The starting design is an antibody Fv, with heavy (HC) and light (LC) variable domains, modelled against a DUF305 domain-containing protein from Alphaproteobacteria.

Target sequence: MMDYGSMDHSQMDHGSMMESVDPAAAATPSTRAFKAANSTMHQNMAIPYSGDADKDFIAGMIPHHEGAVAMARVVLEHGKDPEIRKLAEDIIAAQDREISQMKTWQAKNAKP

Starting design: VH: EVQLVQSGAEVKKPGSSVKVSCKASGYTFTEHYMHWVRQAPGQGLEWIGEIDPEDDYTKYNQKFKDRATLTVDKSTSTAYMELSSLRSEDTAVYYCARGRDPAKLGGLDVWGQGTLVTVSS VL: DIQMTQSPSSVSASVGDRVTITCKASQSVFSFLAWYQQKPGKSPKLLIYKVGTRESGVPSRFSDSGSGTDFTLTISSLQPEDFATYFCQQYRESPWTFGGGTKVEIK

Here is the predicted structure of the unmutated complex.
């Protein structure tokens, strides 16, 4: 998830020319998909904390990773830049492995 | 209970059009893509396309893009699939199916009962 | 388009048998794969999605495995209600595509 940190500074140069940003562009299919992925992630990350750091980390990080996978999938559906598409594929692969690891841990620690 | 209820079977002549309806209930209609899939008798499943009921964004299997039209009516929570220039090979059961996850992270979790469309001269 | 090749096209089996169905994608679909069961005259029913995630109400004898291009569905001990046709389906990218199906028949 890339909300900040990379946006500064080097990417959006306002020094000499600004193209108009059309508010209607915010309603594009990709924007809707990103907003949906983000909303679902935040909803699912809103867990009641148990006070057990291991359990709380796992319960929060699974939906966090699922949100990252969802955003990467939006890039595979709507993105055109080969470099960014490759990054999205790599994110999906890595995050899927970590989700599997976390779910395995969760299943072991839910046994009666 | 989430349900998708489709319109009844139709018999059509070659060259005509068919419009199949799919009434959704039990969930927020605009929070899930609606997909259309068909199955010719004794055959496998073929994806026709999808529509986002929120903004009418559509994507079609290129095989159908010149003949299929997907629409929704948000006020009645109903999706429609229209297929034009019908041929005998369009004879199939047509299903509407709900995307499980708004971000497309799951398959098709709820299916309509299917609508048989028979195209014969 | 991503082609899904499913095998075998049919299998004859007895109650209690272990049944394995394979599905190959023409390019990586990561874990964006779903399995469906379809009984004659009925709509498909989602069994498993996102490799390893069973839909609610699906018995634990159904499991799947794989990633990338090679996937399997396993029924660990076939029950009478499991005689049906099974389909894999990728949802990595449009158009969504299905395998050709595997009919599981009583021997």
């Amino acid at each position: 998830m890339m909300d900040y940190g990379s946006m500064d500074h080097s990417q959006m140069d306002h020094g000499s020319m600004m193209e108009s940003v059309d508010p209607a562009a915010a309603a594009t299919p990709s924007t809707r998909a990103f907003k949906a992925a983000n909303s679902t992630m935040h909803q699912n990350m809103a867990i009641p904390y148990s006070g057990d750091a291991d359990k709380d980390f796992i319960a929060g990080m699974i939906p966090h990773h699922e949100g990252a996978v969802a955003m990467a999938r939006v890039v595979l559906e709507h993105g055109k830049d080969p470099e960014i598409r490759k990054l999205a594929e790599d994110i999906i692969a890595a995050q899927d492995r970590e989700i599997s690891q976390m779910k395995t841990w969760q299943a072991k620690n839910a046994k009666p | 209970e989430v349900q998708l209820v489709q319109s009844g079977a139709e018999v059509k002549k070659p060259g005509s059009s068919v419009k199949v309806s799919c009434k959704a209930s039990g969930y927020t209609f605009t929070e899930h893509y609606m997909h259309w899939v068909r199955q010719a008798p004794g055959q496998g499943l073929e994806w026709i396309g999808e529509i986002d009921p929120e903004d009418d964004y559509t994507k079609y299997n290129q095989k159908f893009k010149d003949r299929a039209t997907l629409t929704v009516d948000k006020s009645t929570s109903t999706a429609y699939m229209e297929l034009s220039s019908l041929r005998s090979e369009d004879t199939a059961v047509y299903y509407c199916a709900r995307g499980r996850d708004p971000a497309k992270l799951g398959g098709l979790d709820v299916w309509g009962q299917g609508t048989l469309v028979t195209v014969s001269s | 388009d991503i082609q899904m090749t499913q095998s075998p096209s049919s299998v004859s089996a007895s109650v209690g048998d272990r049944v394995t169905i394979t599905c190959k994608a023409s390019q990586s679909v990561f874990s964006f794969l779903a399995w469906y069961q379809q009984k004659p005259g009925k709509s498909p029913k989602l069994l498993i999605y996102k490799v390893g995630t069973r839909e609610s109400g699906v018995p634990s004898r159904f499991s799947d495995s794989g990633s990338g291009t090679d996937f399997t569905l396993t029924i660990s001990s076939l029950q009478p209600e499991d005689f049906a046709t099974y389909f894999c389906q990728q949802y990595r990218e449009s158009p969504w595509t299905f395998g050709g199906g595997t009919k599981v028949e009583i021997k």

Residues are numbered sequentially along each chain, not by an antibody scheme. All structures and binding effects described here are computed, and none is measured.

The Fv sits on a largely helical surface. In CDR-H2, HC Asp52 and Glu54 form salt bridges with target Arg32. HC Lys59 and Lys104 pair with target Glu77, which also lies near the like-charged HC Glu50. In CDR-H3, HC Ala103 and Leu105 rest on target Ala37 and Ala70, respectively. LC Phe30 and Phe32 cover a patch around target Ile92, bordered by polar contacts with target Glu66, Arg73, Glu89 and Asp96.

## Variant 1: HC Thr30→Asn

HC Thr30, in CDR-H1, only grazes target Arg32. Between the starting design and the Thr30→Asn variant, neither is predicted to be the better binder. Asparagine is just as marginal a contact, which suggests that either small polar residue serves at this peripheral site. The edit is not kept.

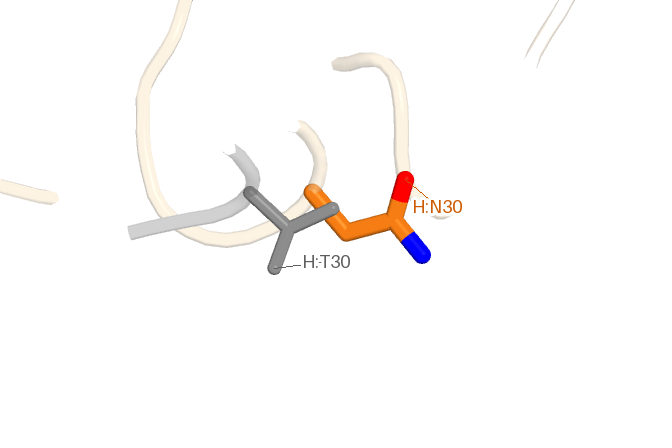
HC Thr30→Asn, with the old side chain in gray and the new in orange; target residues, blue in other close-ups, are too distant to be drawn. Throughout, dashed lines are the polar contacts of just the one model drawn; the text goes by what most predictions agree on, which may be fewer bonds.

## Variant 2: HC Lys104→Glu

HC Lys104, in CDR-H3, forms a salt bridge with target Glu77 while lying against the like-charged target Arg73. The main point about Lys104→Glu is that it leaves the predicted interaction with the target about the same.

The glutamate loses the bridge and only brushes Arg73, while HC Tyr57 gains a hydrogen bond to Glu77. That bond and the relief of repulsion near Arg73 may offset the lost ion pair. Lysine is retained.

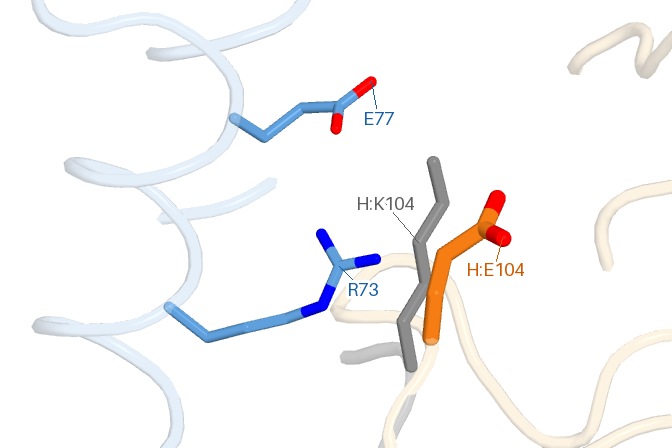
HC Lys104→Glu with target Arg73 and Glu77.

## Variant 3: LC Trp96→Asp

LC Trp96, in CDR-L3, makes glancing contact with target Arg73. Computationally, the binder carrying Trp96→Asp binds comparably to the best design so far. The aspartate finds no stable partner on the target, despite a charge complementary to arginine. The indole probably contributes little directly, and the starting design stays in place.

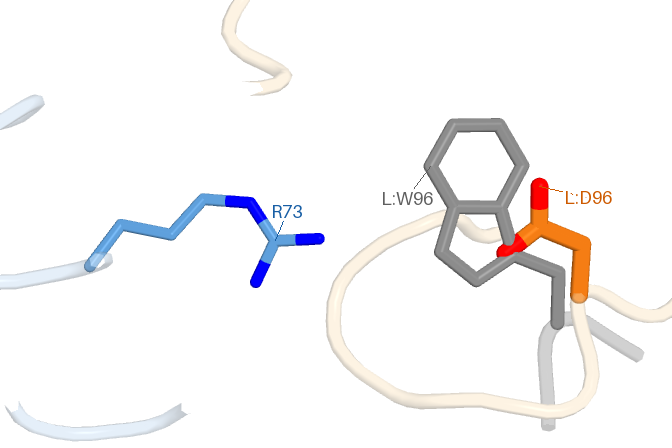
LC Trp96→Asp with target Arg73.

## Variant 4: LC Phe30→Arg

LC Phe30, in CDR-L1, lies against target Glu89, Ile92 and Ala93. Should Phe30→Arg be made, recognition of the target is expected to deteriorate.

The variant cannot be placed reliably on the target, so no new contacts can be assigned. A flexible, charged side chain is plausibly a poor substitute for a ring covering nonpolar surface. Phenylalanine is retained.

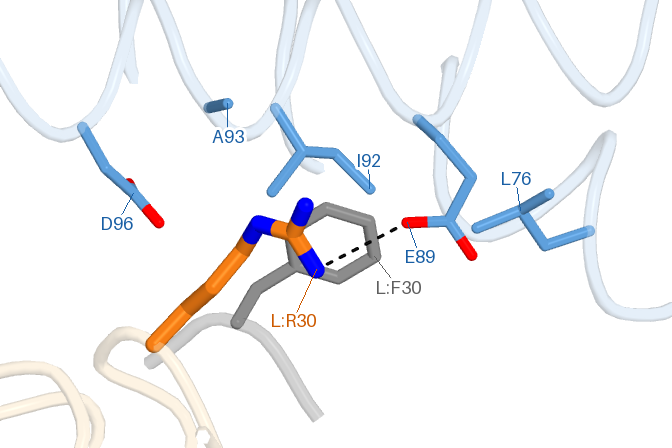
LC Phe30→Arg with target Leu76, Glu89, Ile92, Ala93 and Asp96.

## Variant 5: HC Asp55→Tyr

HC Asp55, in CDR-H2, scarcely reaches target Ala27 and Arg32. The Asp55→Tyr variant, set against the best design so far, is a stronger predicted binder of the target.

Tyrosine settles against both residues, where a target loop leads into a helix. Its ring probably supplies surface that the short aspartate cannot, suiting both the alanine methyl group and the long arginine side chain. The edit is carried forward.

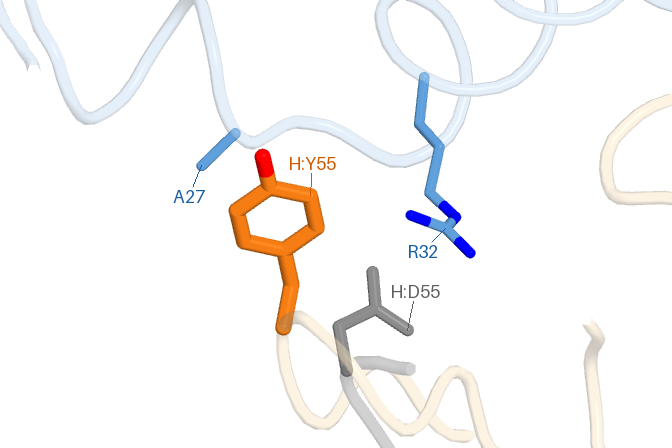
HC Asp55→Tyr with target Ala27 and Arg32.

## Variant 6: HC Ala103→Trp

In the design carrying HC Tyr55, HC Ala103 in CDR-H3 makes only faint contact with target Ala33, Ala36, Ala37, Ala70 and Arg73. All told, the Ala103→Trp variant is predicted to bind the target more strongly than that design.

The indole lies across target Ala36, Ala37, Thr40 and Ala70. These small side chains likely leave room for a large ring to bury surface on both helical segments. Nearby, HC Tyr55 extends onto target Thr28 and Pro29, HC Pro102 shifts from target Arg32 to Ala33, and HC Lys104 and LC Phe32 lose their packing against target Arg73. The edit is carried forward alongside HC Tyr55.

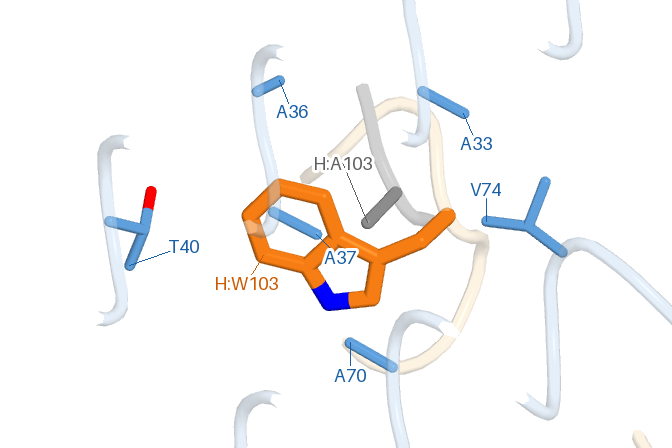
HC Ala103→Trp with target Ala33, Ala36, Ala37, Thr40, Ala70 and Val74.

## Variant 7: HC Pro102→Leu

HC Pro102, in CDR-H3, now rests on target Ala33 and Ala36. Of the two, the best design so far and the Pro102→Leu variant, neither is the better binder by prediction.

Leucine contacts target Arg32 and Ala33. HC Glu54 gains packing against Arg32, while HC Tyr55 loses it at target Thr28. Contact appears to be redistributed without net benefit, and proline stays.

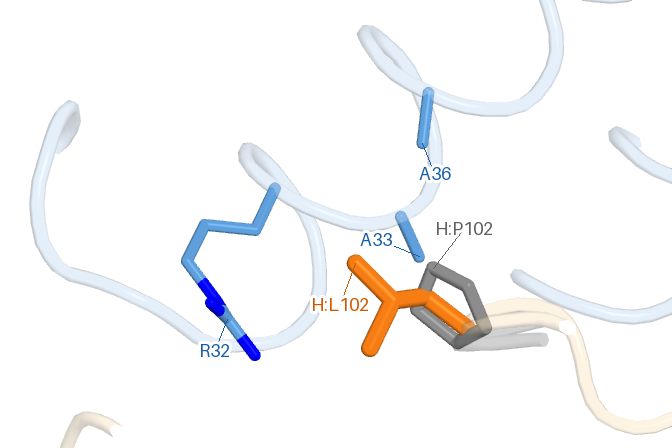
HC Pro102→Leu with target Arg32, Ala33 and Ala36.

## Variant 8: HC Tyr57→Glu

HC Tyr57, in CDR-H2, leans on target Pro29. The thing to note about Tyr57→Glu is that it strengthens the modelled interaction relative to the best design so far.

Glutamate keeps the Pro29 contact. Elsewhere, HC Glu54 regains its salt bridge with target Arg32 and LC Phe32 again meets target Arg73, while a backbone hydrogen bond between HC Thr30 and Arg32 is lost. The glutamate's own contacts do not explain the gain, which may be indirect. The edit is carried forward with HC Tyr55 and Trp103.

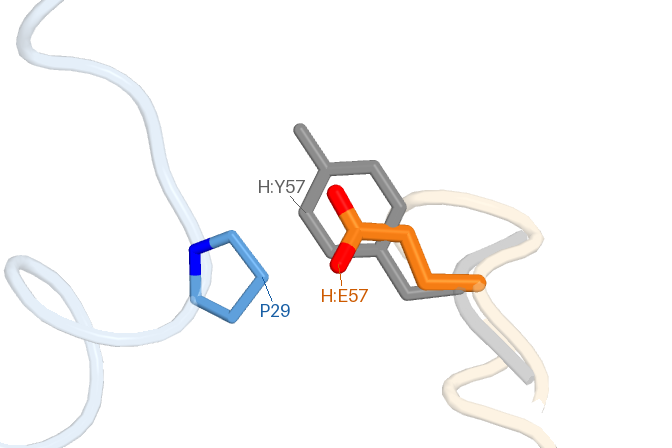
HC Tyr57→Glu with target Pro29.

## Variant 9: HC Tyr33→Trp

HC Tyr33, in CDR-H1, skims target Pro29, Arg32 and His78. In the computation, the binder carrying Tyr33→Trp binds less favorably than the best design so far.

Tryptophan makes only slight contact with Pro29 and Arg32. HC Thr30 recovers its backbone hydrogen bond to Arg32, but packing is lost between HC Tyr55 and Arg32 and between LC Phe32 and target Arg73. The larger ring may unsettle the interface without adding useful contact. Tyrosine is retained.

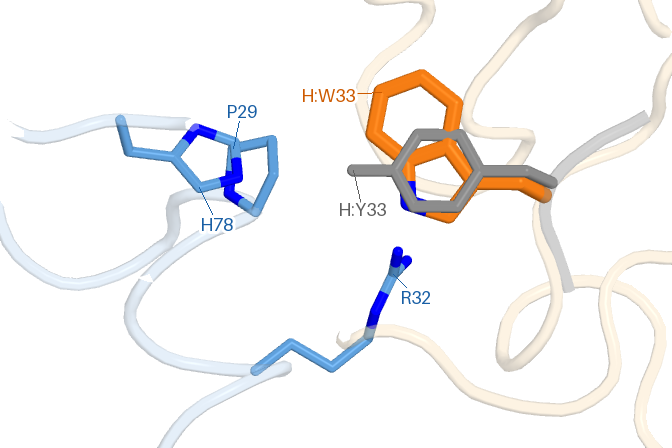
HC Tyr33→Trp with target Pro29, Arg32 and His78.

## Variant 10: HC Trp103→Phe

HC Trp103 covers target Ala36, Ala37, Thr40 and Ala70. Should Trp103→Phe be made, recognition of the target is predicted to continue essentially unaltered.

Phenylalanine reaches the same residues, and HC Thr30 gains a backbone hydrogen bond to target Arg32. A phenyl ring thus seems sufficient for this patch, with no particular need for the indole nitrogen. The best design so far keeps tryptophan.

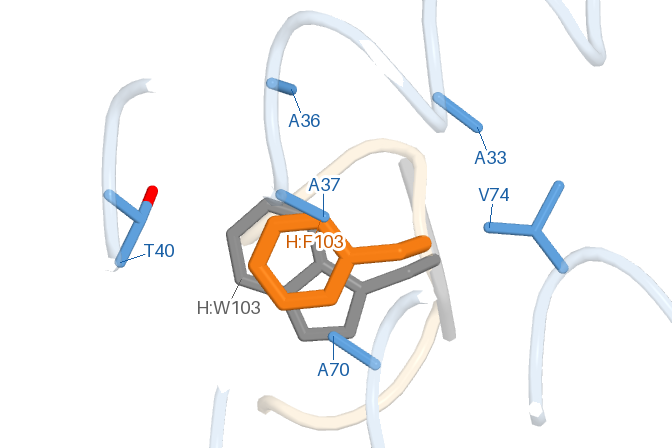
HC Trp103→Phe with target Ala33, Ala36, Ala37, Thr40, Ala70 and Val74.

## Variant 11: HC Lys104→Met

HC Lys104 now lies along target Glu77 and forms a salt bridge with it. Set against the best design so far, the Lys104→Met variant is a weaker predicted binder.

Methionine preserves the packing but cannot form the bridge, and LC Phe32 loses its packing against target Arg73. The missing ion pair is a likely contributor. However, glutamate also removes it in variant 2, on the starting design, without an evident penalty, so its value may depend on the surrounding residues and on compensating contacts. Lysine stays.

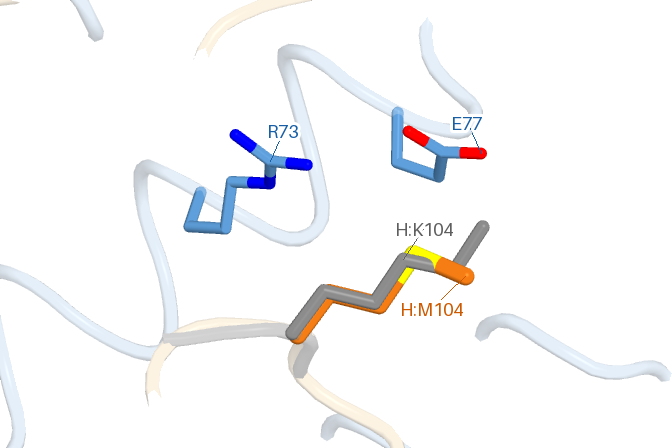
HC Lys104→Met with target Arg73 and Glu77.

## Variant 12: HC Tyr33→Glu

This edit places an acid where HC Tyr33 lightly touches target Pro29, Arg32 and His78. Overall, the Tyr33→Glu variant is computed to bind the target far more weakly than the best design so far.

The glutamate forms a salt bridge with Arg32, so the contacts alone do not account for the loss. One possibility is that another carboxylate is costly near an arginine already paired with HC Asp52 and Glu54. Taken with the tryptophan result, this suggests that the size and neutrality of tyrosine both matter. The edit is not kept.

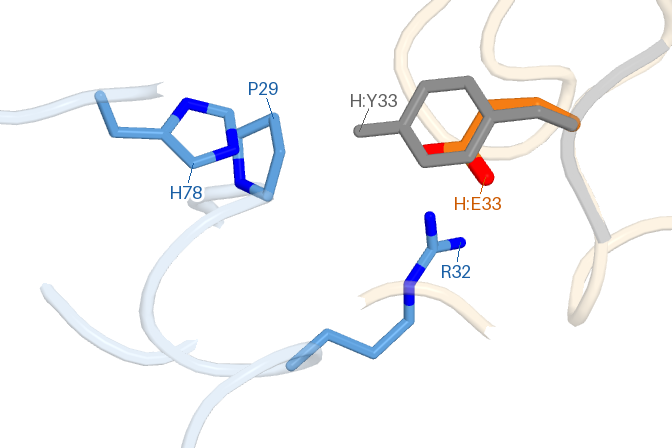
HC Tyr33→Glu with target Pro29, Arg32 and His78.

## Variant 13: LC Tyr91→Gln

LC Tyr91, in CDR-L3, makes a backbone hydrogen bond to target Arg73. Between the best design so far and the Tyr91→Gln variant, the prediction favors neither as a binder.

Glutamine keeps the bond, probably because a main-chain contact depends little on the side chain. HC Tyr33 gains a hydrogen bond to target Arg32 and LC Trp96 closes onto Arg73, while HC Leu105 loses packing against target Val69 and Ala70. These shifts may cancel, and tyrosine is retained.

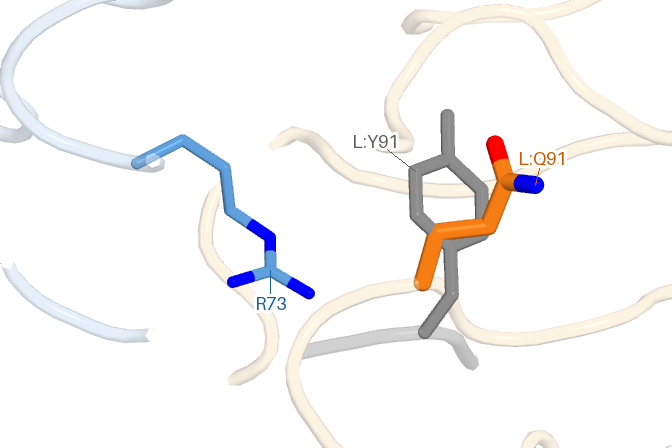
LC Tyr91→Gln with target Arg73.

## Variant 14: LC Phe30→Lys

In the best design so far, LC Phe30 sits against target Glu89 and Ile92. The main point about Phe30→Lys is that it greatly weakens the predicted interaction with the target.

Lysine trades that packing for a salt bridge with Glu89. LC Phe32 loses packing against target Val69 and HC Glu54 loses its bridge to target Arg32, although HC Thr30 and Lys104 gain backbone hydrogen bonds to target Arg32 and Arg73, respectively. As with arginine here, a positive charge seems unable to replace nonpolar cover over Ile92. Phenylalanine stays.

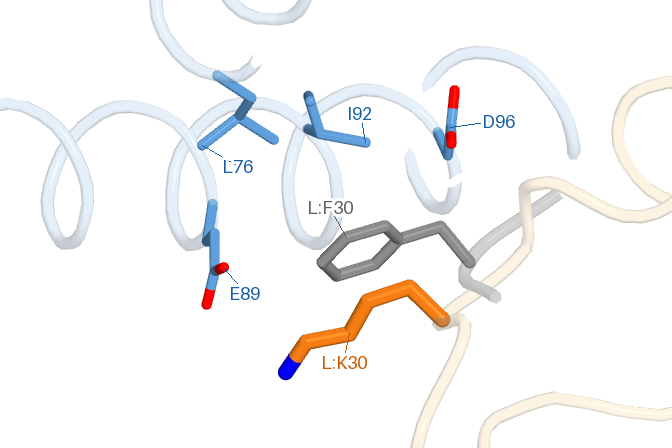
LC Phe30→Lys with target Leu76, Glu89, Ile92 and Asp96.

## Variant 15: LC Phe32→Tyr

LC Phe32, in CDR-L1, nestles against target Val69, Arg73 and Ile92. Computationally, the binder carrying Phe32→Tyr binds much less favorably than the best design so far.

Tyrosine retains only the Ile92 contact. LC Phe30 loses its own packing against Ile92, and LC Ser31 loses its hydrogen bond to target Asp96. HC Thr30 and Lys104 gain the same backbone hydrogen bonds as in variant 14. The added hydroxyl may not fit this snug, largely nonpolar site, disturbing its CDR-L1 neighbors. The edit is not kept.

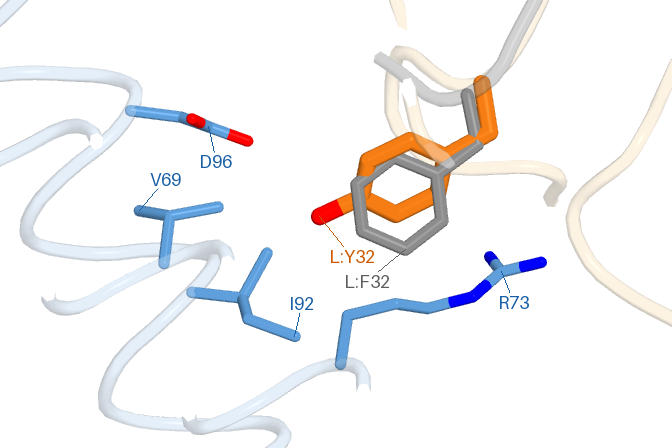
LC Phe32→Tyr with target Val69, Arg73, Ile92 and Asp96.

## Final design

The best design overall carries HC Asp55→Tyr, Ala103→Trp and Tyr57→Glu. Its predicted binding is far better than that of the starting design, although its interface is modelled with only moderate confidence.

Final sequence: VH: EVQLVQSGAEVKKPGSSVKVSCKASGYTFTEHYMHWVRQAPGQGLEWIGEIDPEYDETKYNQKFKDRATLTVDKSTSTAYMELSSLRSEDTAVYYCARGRDPWKLGGLDVWGQGTLVTVSS VL: DIQMTQSPSSVSASVGDRVTITCKASQSVFSFLAWYQQKPGKSPKLLIYKVGTRESGVPSRFSDSGSGTDFTLTISSLQPEDFATYFCQQYRESPWTFGGGTKVEIK

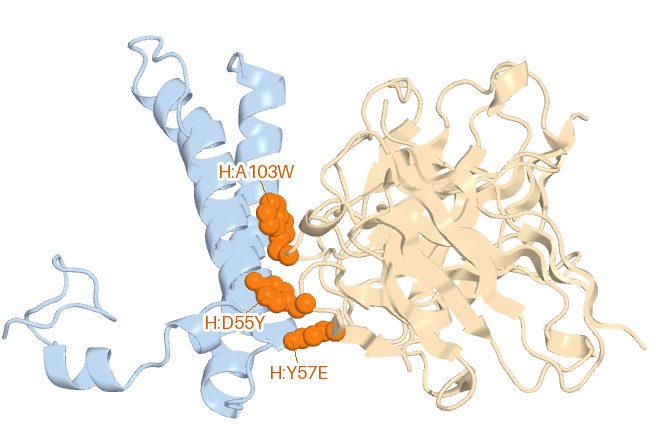
The final complex, with the target in pale blue, the binder in pale orange and the side chains that differ from the start as orange spheres.

## What the target wants from a binder

The predictions favor aromatic cover over the target's nonpolar patches: tryptophan or phenylalanine at HC 103 against target Ala36, Ala37, Thr40 and Ala70, tyrosine at HC 55 between target Ala27 and Arg32, and phenylalanine at both LC 30 and LC 32 around target Ile92. Ion pairs flank these rings in the favored design, with HC Asp52 and Glu54 facing target Arg32 and HC Lys59 and Lys104 facing target Glu77. Glutamate is preferred to tyrosine at HC 57, and tyrosine is best kept at HC 33, although direct contacts explain neither preference.

The predictions disfavor lysine or arginine at LC 30, an added hydroxyl at LC 32, tryptophan or glutamate at HC 33, and methionine at HC 104. In particular, they argue against giving up the ring at LC 30 or HC 33 for a new salt bridge.